Changes to a minibinder against heat shock protein 15

The target is heat shock protein 15 from Chitinibacteraceae.

Target sequence: MKQAAYSQDDHKVRIDKWLWAARFFKTRSLASDAVVAGHVDLNGARPKPARDVKTGDMLKIRTDHGLFEVEVLGVSDKRGPAEVARALYAETADSVAKREEAALQKSMEPTFDHPQIKGRPTKKWRRQLHLQER

Starting binder sequence: QSEAERRRRRAVIRRMRRSILAPFGEAVEKGDPEAMEMLIPILRANMPPRDAERVLREMERMREEHRRRRQ

Here is the predicted structure of the unmutated complex.
């Protein structure tokens, strides 16, 4: 039975807006640009920025701070404080392992101490992302 | 398989429960009403009502405990 507050059909949020709401990108435009540029995979495919996300979707997101593989836990089109953003997804063990080998064995699900995305103009993430392009 | 799909959905619900309670507790501790107000509708919108109700009761316990410590 469809629930009044919970509905798979009613919780459609564009992937670019979700990425911004989850604080992977500072602005909607940056999120949209990242999707267009092929820096975001949805369930193994390259989505258009308007593609809707659902809970359970798997995303790979290339950012200035690294490659994140996350499961969508909550769909929201609102950008709130970091606490709210952390509730929207869980980073996979494989994604965590690429940053902390030892931590992977202790948790099937990382704690939500995920660092805020913070960019400086001098970061060379573009070069790194280019080398990973396939 | 509908059985594998149900298992996957239950796992997502469990992960969402864990992922929402920690940041809600932080919001309670800091006295951040914006975060608390935003997390409740996100919870209700993203899990079945019975599961959401369980989490909401835990969230209310956190607020009560914090309030009690301040008295």
């Amino acid at each position: 039975m469809k629930q009044a507050a919970y509905s798979q059909d009613d919780h459609k949020v564009r992937i670019d807006k979700w990425l911004w709401a989850a604080r992977f990108f500072k602005t909607r435009s940056l999120a949209s640009d990242a999707v267009v540029a092929g820096h975001v995979d949805l369930n193994g495919a390259r989505p258009k920025p308007a593609r809707d996300v659902k809970t359970g979707d798997m995303l790979k997101i290339r950012t200035d701070h690294g490659l994140f593989e996350v499961e969508v836990l909550g769909v929201s089109d609102k950008r709130g404080p970091a606490e709210v953003a952390r509730a929207l997804y869980a980073e996979t063990a494989d994604s965590v392992a690429k940053r902390e080998e030892a931590a992977l064995q202790k948790s099937m699900e990382p704690t939500f101490d995920h660092p805020q995305i913070k960019g400086r103009p001098t970061k060379k993430w573009r070069r790194q992302l280019h080398l990973q392009e396939r | 398989q509908s059985e594998a799909e149900r298992r996957r959905r239950r796992a997502v619900i469990r992960r969402m429960r864990r992922s929402i309670l920690a940041p809600f507790g932080e919001a309670v501790e800091k006295g951040d009403p914006e975060a608390m107000e935003m997390l409740i509708p996100i919870l209700r919108a993203n899990m079945p009502p019975r599961d959401a109700e369980r989490v909401l009761r835990e969230m209310e316990r956190m607020r009560e405990e914090h309030r009690r410590r301040r008295q």

All structures and binding outcomes described here are computational predictions, and none has been measured.

The first design changes binder alanine 35 to valine, leucine 39 to isoleucine and asparagine 46 to proline. Ala35 grazes target Pro81 and Val84, Leu39 contacts target Val84, and Asn46 rests against target Gly74 and Val75, hydrogen bonding to the latter's backbone. Predicted affinity is much lower than at the start, with no reliable binding mode. Proline lacks the side-chain amide and may distort the second helix, although its effect is not isolated.

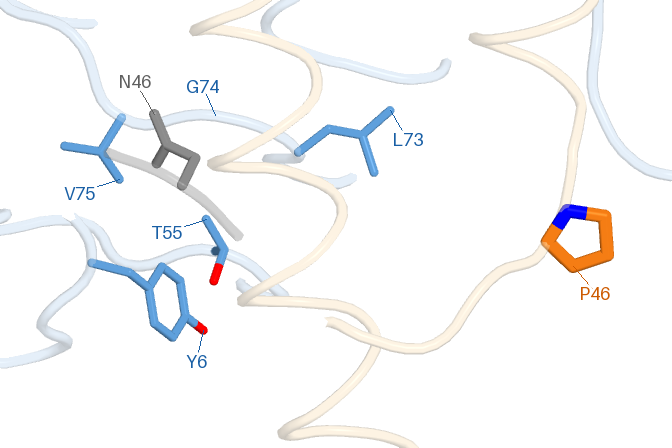
Asparagine 46 to proline, overlaid on the earlier pose near target Gly74 and Val75, with the old side chain gray, the new one orange and target residues blue. Here and below, any dashes link polar atoms that lie close in one sampled model; the text goes by what most predictions agree on, which may be fewer bonds.

Again from the starting binder, valine 12 changes to alanine, aspartate 32 to methionine and asparagine 46 to arginine. Val12 lightly touches the patch around target Leu73, Asp32 lies near the like-charged target Glu83, and Asn46 bonds to target Val75. The modelled interface deteriorates sharply, leaving the binder's placement uncertain. Arginine may be too long to reproduce the asparagine's backbone bond.

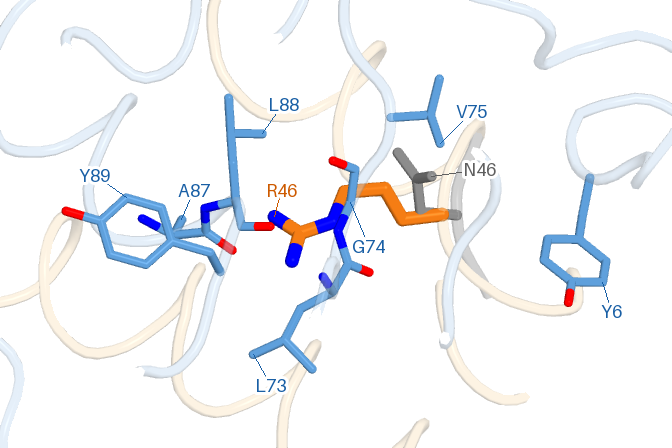
Asparagine 46 to arginine, overlaid on the earlier pose near target Leu73, Gly74 and Val75.

Changing leucine 39 to phenylalanine enlarges a second-helix residue that meets target Val84. Predicted affinity is essentially unchanged, and leucine stays. The ring also reaches target Glu83 and Ala87, suggesting room for a larger nonpolar group but little gain from filling it.

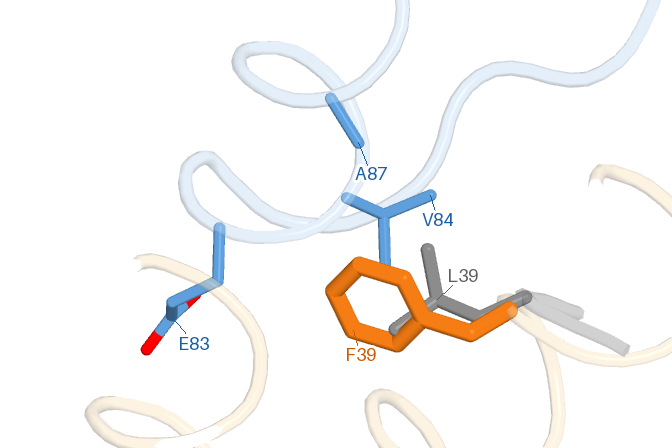
Leucine 39 to phenylalanine, with target Glu83, Val84 and Ala87.

The next design changes aspartate 32 to leucine, alanine 45 to arginine and asparagine 46 to isoleucine. Asp32 neighbours target Glu83, the Ala45 backbone hydrogen bonds to target His11, and Asn46 bonds to target Val75. The combination is predicted to destabilize the complex greatly, and no dependable pose emerges. Isoleucine's side chain cannot hydrogen bond, which plausibly contributes.

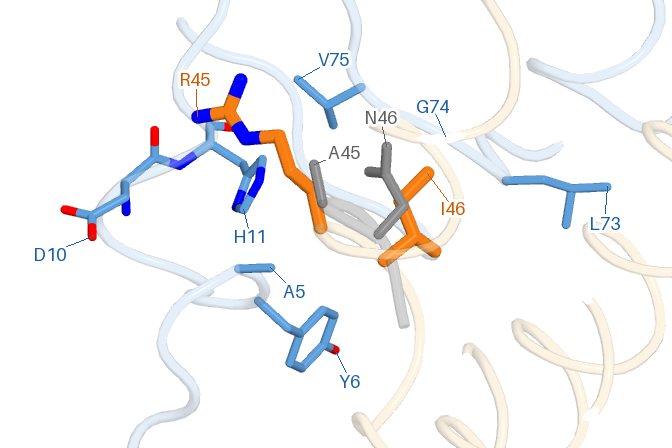
Asparagine 46 to isoleucine and alanine 45 to arginine, overlaid on the earlier pose near target His11 and Val75.

Binder methionine 38, which lies across target Lys78, Gly80 and Val84, changes to phenylalanine. Predicted affinity is lower. The ring keeps these partners and adds target Pro81, but a flexible chain probably follows this loop better than a rigid ring does.

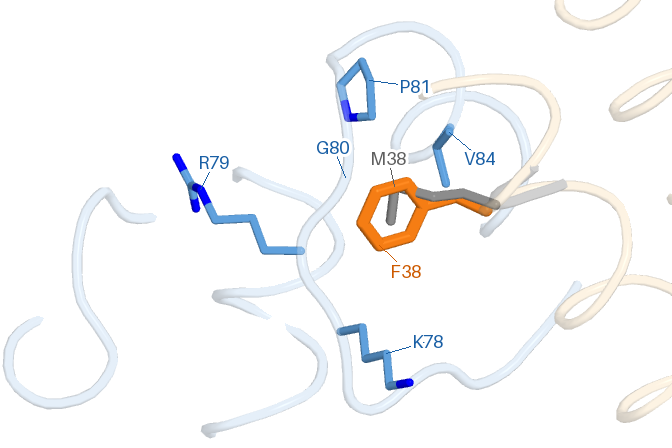
Methionine 38 to phenylalanine near target Lys78, Gly80, Pro81 and Val84, with the old binder overlaid on the new pose.

In the binder's third helix, arginine 70 changes to asparagine at a position with no steady partner on the target. The modelled interface improves, and this becomes the working design. Asn70 makes no lasting contact either, while binder Met16 gains one with target Thr55. The contacts do not clearly explain the benefit.

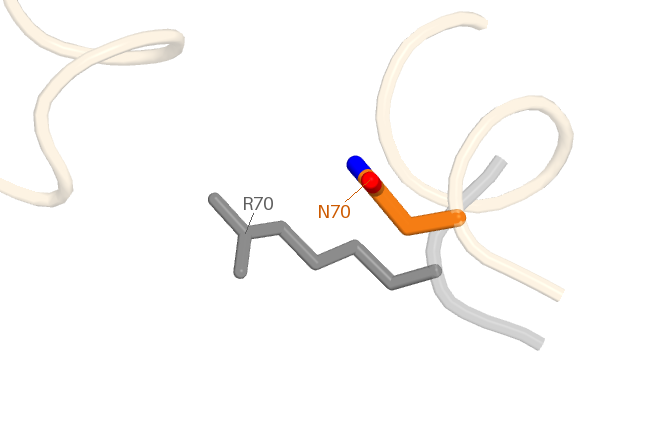
Arginine 70 to asparagine, with the old binder overlaid on the new pose and no target residue close enough to draw.

With Asn70 in place, valine 12 changes to histidine in the first helix, where valine skims target Thr55, Gly56 and Glu71. Predicted affinity is about the same, so valine stays. His12 settles against target Thr55 while binder Met16 trades that contact for target Gly74. Contacts with target Ala87 and Pro81 also lapse, so gains and losses may cancel.

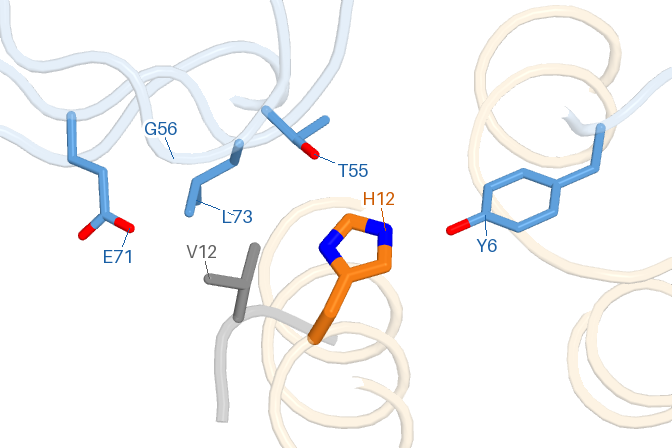
Valine 12 to histidine, with target Thr55, Gly56 and Glu71.

Another design changes arginine 9 to glutamate, arginine 15 to tryptophan and alanine 45 to arginine. Arg9 has no regular partner, Arg15 contacts target Leu73 and forms a salt bridge with target Glu71, and Ala45 touches target His11. Predicted affinity is far lower, and the pose is unresolved. Tryptophan cannot form the salt bridge, which is one possible cause.

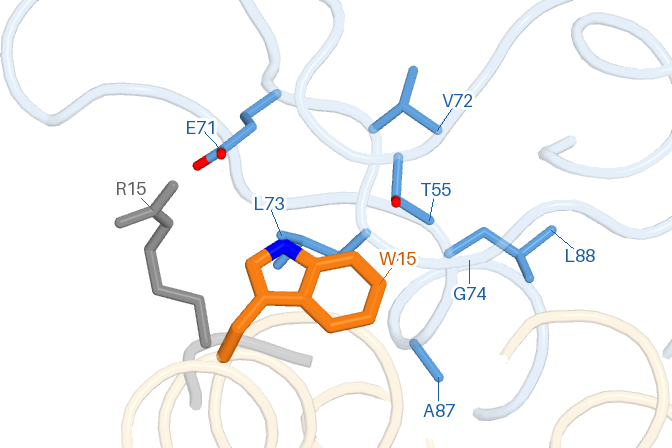
Arginine 15 to tryptophan, overlaid on the earlier pose near target Glu71 and Leu73.

Methionine 38 to tryptophan is combined with alanine 45 to glutamine and methionine 47 to leucine. Met38 covers target Lys78, Gly80 and Val84, Ala45 meets target His11, and Met47 brushes target Tyr6. The modelled interface deteriorates greatly. Trp38 exchanges target Lys78 for Arg79 and Pro81, and Gln45 hydrogen bonds to target Asp10 and His11. However, the binder shifts, separating Glu34 from target Pro81 and Ile42 from target Ser76, perhaps to accommodate the bulky ring.

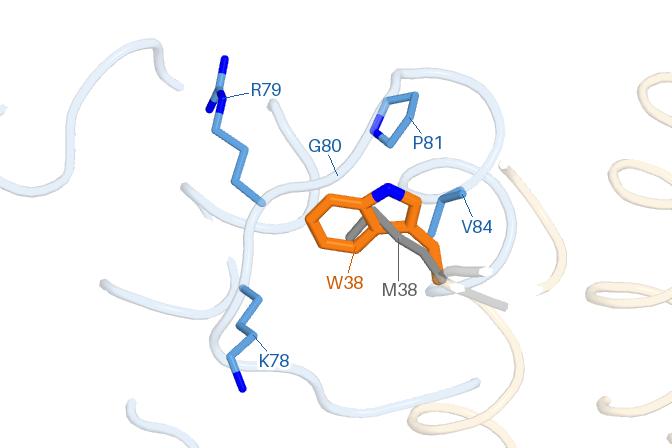
Methionine 38 to tryptophan, with target Lys78 through Pro81 and Val84.

Asparagine 46 to histidine alone replaces the binder amide that bonds to the backbone of target Val75. This is predicted to destabilize the complex severely, and the binder cannot be placed reliably. Histidine can also hydrogen bond, so the site appears to depend on asparagine's particular size and geometry.

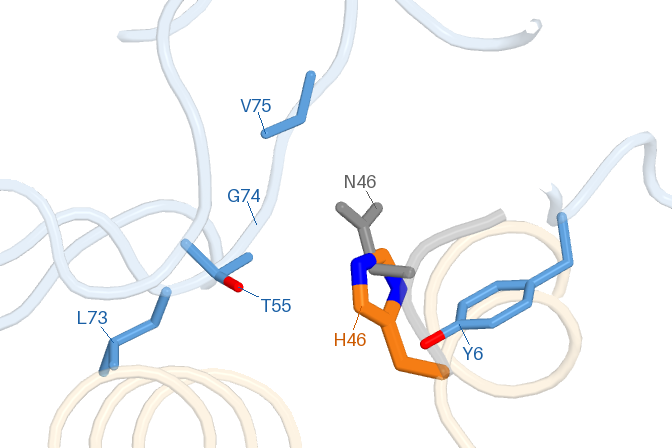
Asparagine 46 to histidine, overlaid on the earlier pose near target Gly74 and Val75.

Binder leucine 39, beside target Val84, next changes to tyrosine. Predicted affinity is much lower, with no well-defined pose. Because phenylalanine is tolerated here, the likely problem is the added hydroxyl, which may be crowded or buried without a partner.

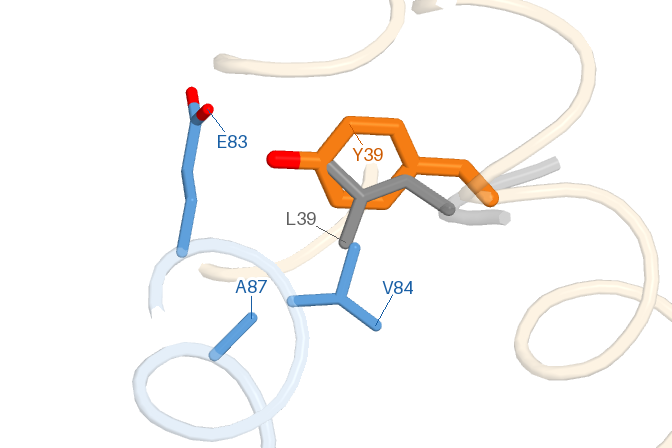
Leucine 39 to tyrosine, with target Glu83, Val84 and Ala87.

The following design changes isoleucine 20 to valine, leucine 39 to glutamate and asparagine 46 to glutamine. The original residues respectively graze target Ala87, contact target Val84 and bond to target Val75. The modelled interface deteriorates sharply, and the new contacts are uncertain. Both a charge against nonpolar surface and an amide extended by one carbon could contribute.

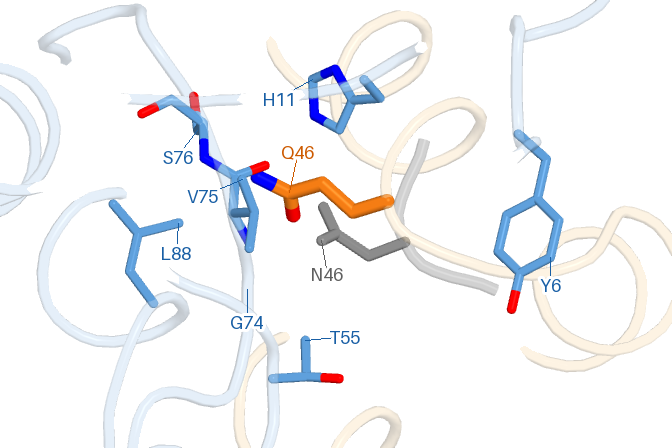
Asparagine 46 to glutamine, overlaid on the earlier pose near target Gly74, Val75 and Ser76.

Arginine 15 to glutamate comes with lysine 30 to phenylalanine and arginine 44 to isoleucine. Arg15 and Lys30 form salt bridges with target Glu71 and Glu83, respectively, while Arg44 has no consistent contact. Predicted affinity is far lower, without a dependable pose. Neither bridge can survive these changes, and binder Glu15 probably repels target Glu71.

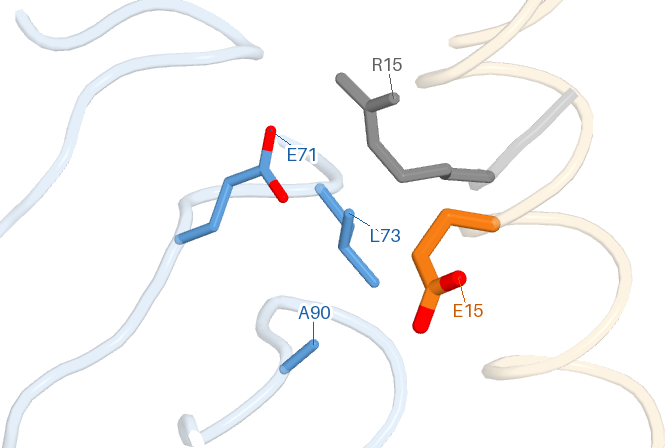
Arginine 15 to glutamate, with target Glu71 and Leu73.

Next, valine 12 changes to threonine, glutamate 26 to valine and proline 48 to leucine. Val12 sits loosely near target Thr55, Glu26 forms a salt bridge with target Arg86, and Pro48 rests on target Tyr6. The set is predicted to destabilize the complex. Val26 touches target Glu83, Thr12 and Leu48 find no steady partners, and the binder shifts. New contacts from binder Ile42 and Asn46 apparently do not offset the lost bridge and packing.

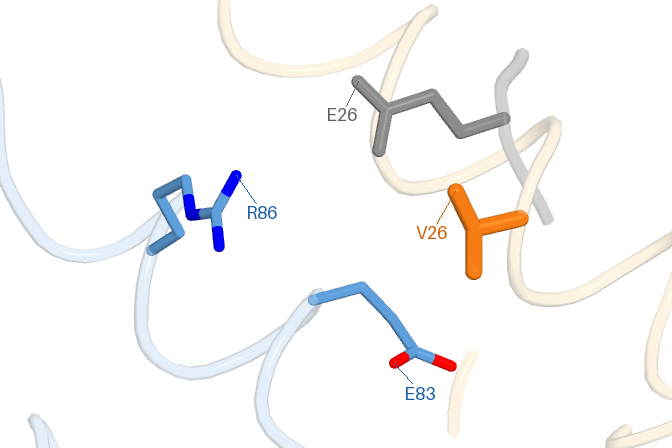
Glutamate 26 to valine, with target Glu83 and Arg86.

Serine 19 to threonine is combined with alanine 35 to valine and leucine 39 to alanine. Ser19 contacts target Leu73 and hydrogen bonds to the backbone of target Ala87, while Ala35 grazes and Leu39 contacts target Val84. Predicted affinity is much lower. Val35 meets target Pro81 and Glu83, but Thr19 and Ala39 make only faint contacts, and binder Glu26 loses its salt bridge. Reduced nonpolar cover at position 39 and branching at position 19 may both matter.

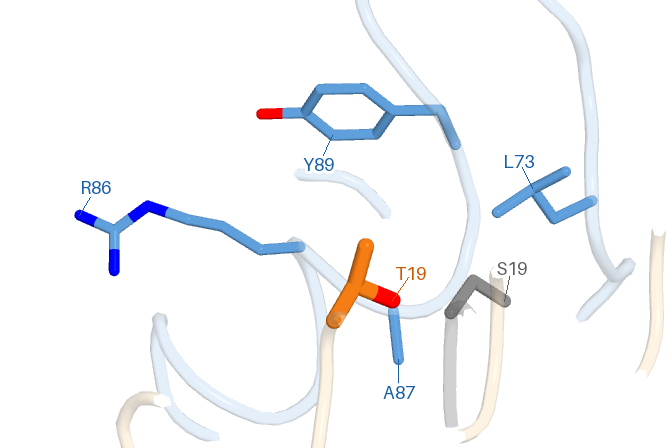
Serine 19 to threonine, with target Leu73, Arg86 and Ala87.

Isoleucine 42 to valine shortens a second-helix side chain lying against target Ser76 and Leu88. The modelled interface deteriorates. Val42 only brushes target Val84 and Leu88, and the bridge from binder Glu26 to target Arg86 disappears. Isoleucine's extra carbon probably helps seat the helix.

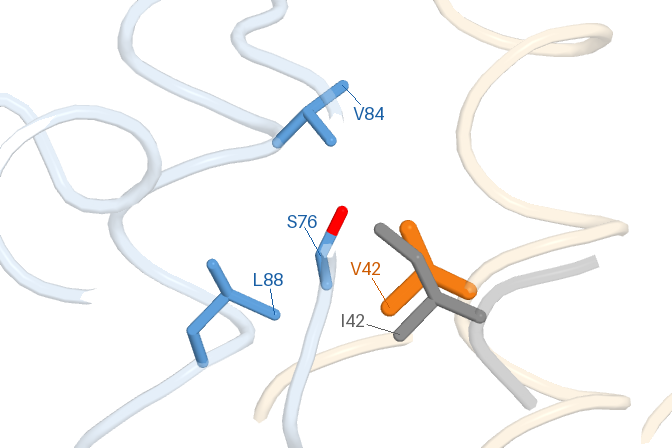
Isoleucine 42 to valine, with target Ser76, Val84 and Leu88.

Another design changes serine 19 to alanine, proline 23 to asparagine and proline 33 to leucine. Ser19 bonds to the backbone of target Ala87, Pro23 contacts target Glu83 and Ala87, and Pro33 has no steady partner. Predicted affinity is much higher, and all three changes enter the working design. Ala19 loses the bond and Leu33 makes no lasting contact, but Asn23 hydrogen bonds to target Arg86 while still touching target Glu83. Binder Val12, Met16 and Ile20 gain packing against target Leu73, Gly74 and Ala87, respectively. The new bond and the removal of a helical proline may seat the first helix better, although no single change can be credited.

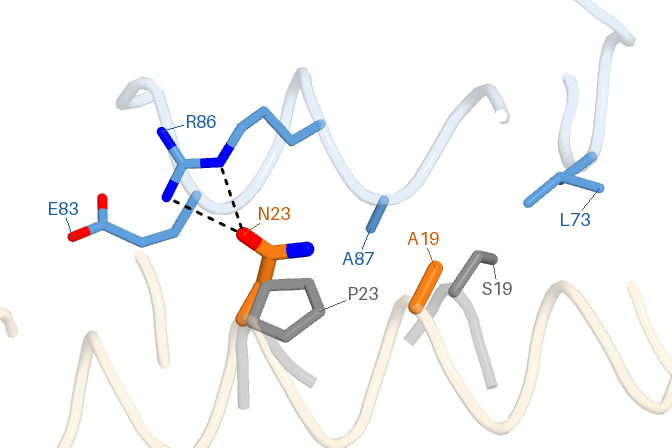
Proline 23 to asparagine and serine 19 to alanine, with target Leu73, Glu83, Arg86 and Ala87.

On this working design, arginine 9 changes to glutamate, alanine 27 to phenylalanine and glutamate 34 to arginine. Arg9 and Ala27 lightly touch target Tyr6 and Glu83, respectively, and Glu34 rests on target Pro81. These changes are predicted to destabilize the complex greatly. Glu9 and Arg34 lack steady contacts, while Phe27 meets target Glu83. The ring may displace binder Asn23, which loses both its partners.

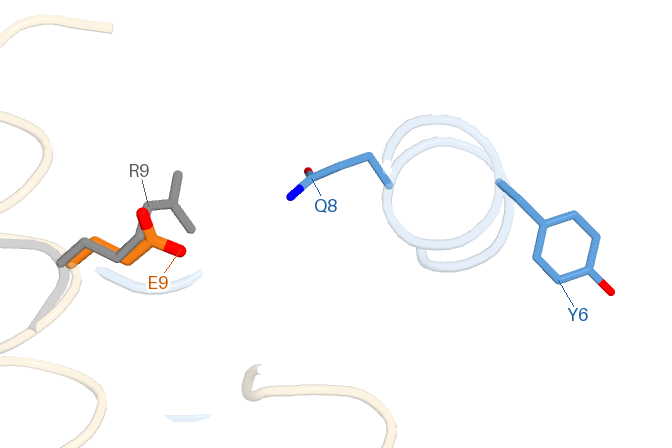
Arginine 9 to glutamate, with target Tyr6 and Gln8.

Methionine 16 to alanine trims a first-helix side chain spanning target Leu73 and Gly74. Predicted affinity is far lower. Ala16 retains only target Leu73, the pose shifts, and binder Val12, Arg15 and Ile20 lose packing contacts. Methionine therefore seems to position the surrounding helix.

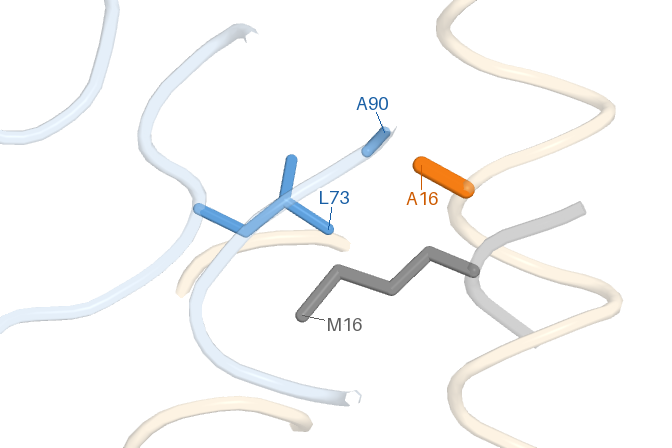
Methionine 16 to alanine near target Leu73 and Ala90, with the old binder overlaid on the new pose.

The best design overall carries serine 19 to alanine, proline 23 to asparagine, proline 33 to leucine and arginine 70 to asparagine. Its interface is confidently modelled, and its predicted affinity is much higher than the starting binder's.

Final binder sequence: QSEAERRRRRAVIRRMRRAILANFGEAVEKGDLEAMEMLIPILRANMPPRDAERVLREMERMREEHRRRNQ

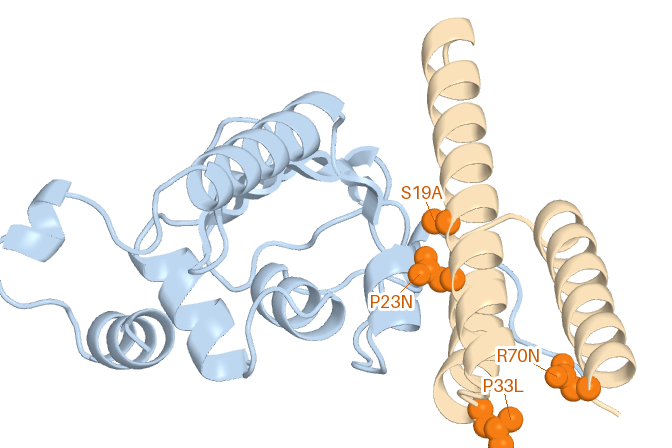
The final complex, with the target pale blue, the binder pale orange and side chains that differ from the start as orange spheres.

The predictions favor a binder with a closely fitted nonpolar core: Met16 against target Leu73 and Gly74, flexible Met38 along the target loop around Gly80, leucine or phenylalanine at position 39 against target Val84, and Ile42 against target Ser76 and Leu88. They also favor the short amide of Asn46 at the backbone of target Val75. Around this core, binder Arg15, Glu26 and Lys30 complement the charges of target Glu71, Arg86 and Glu83, although none is tested alone. Ala19, Asn23 and Leu33 are favored as a group, with Asn23 reaching target Arg86, and Asn70 is favored for unclear reasons. Changes to avoid, by the same predictions, are replacing binder Asn46, shortening Met16 or Ile42, placing an aromatic ring at position 38 or tyrosine at position 39, and probably breaking the salt bridges.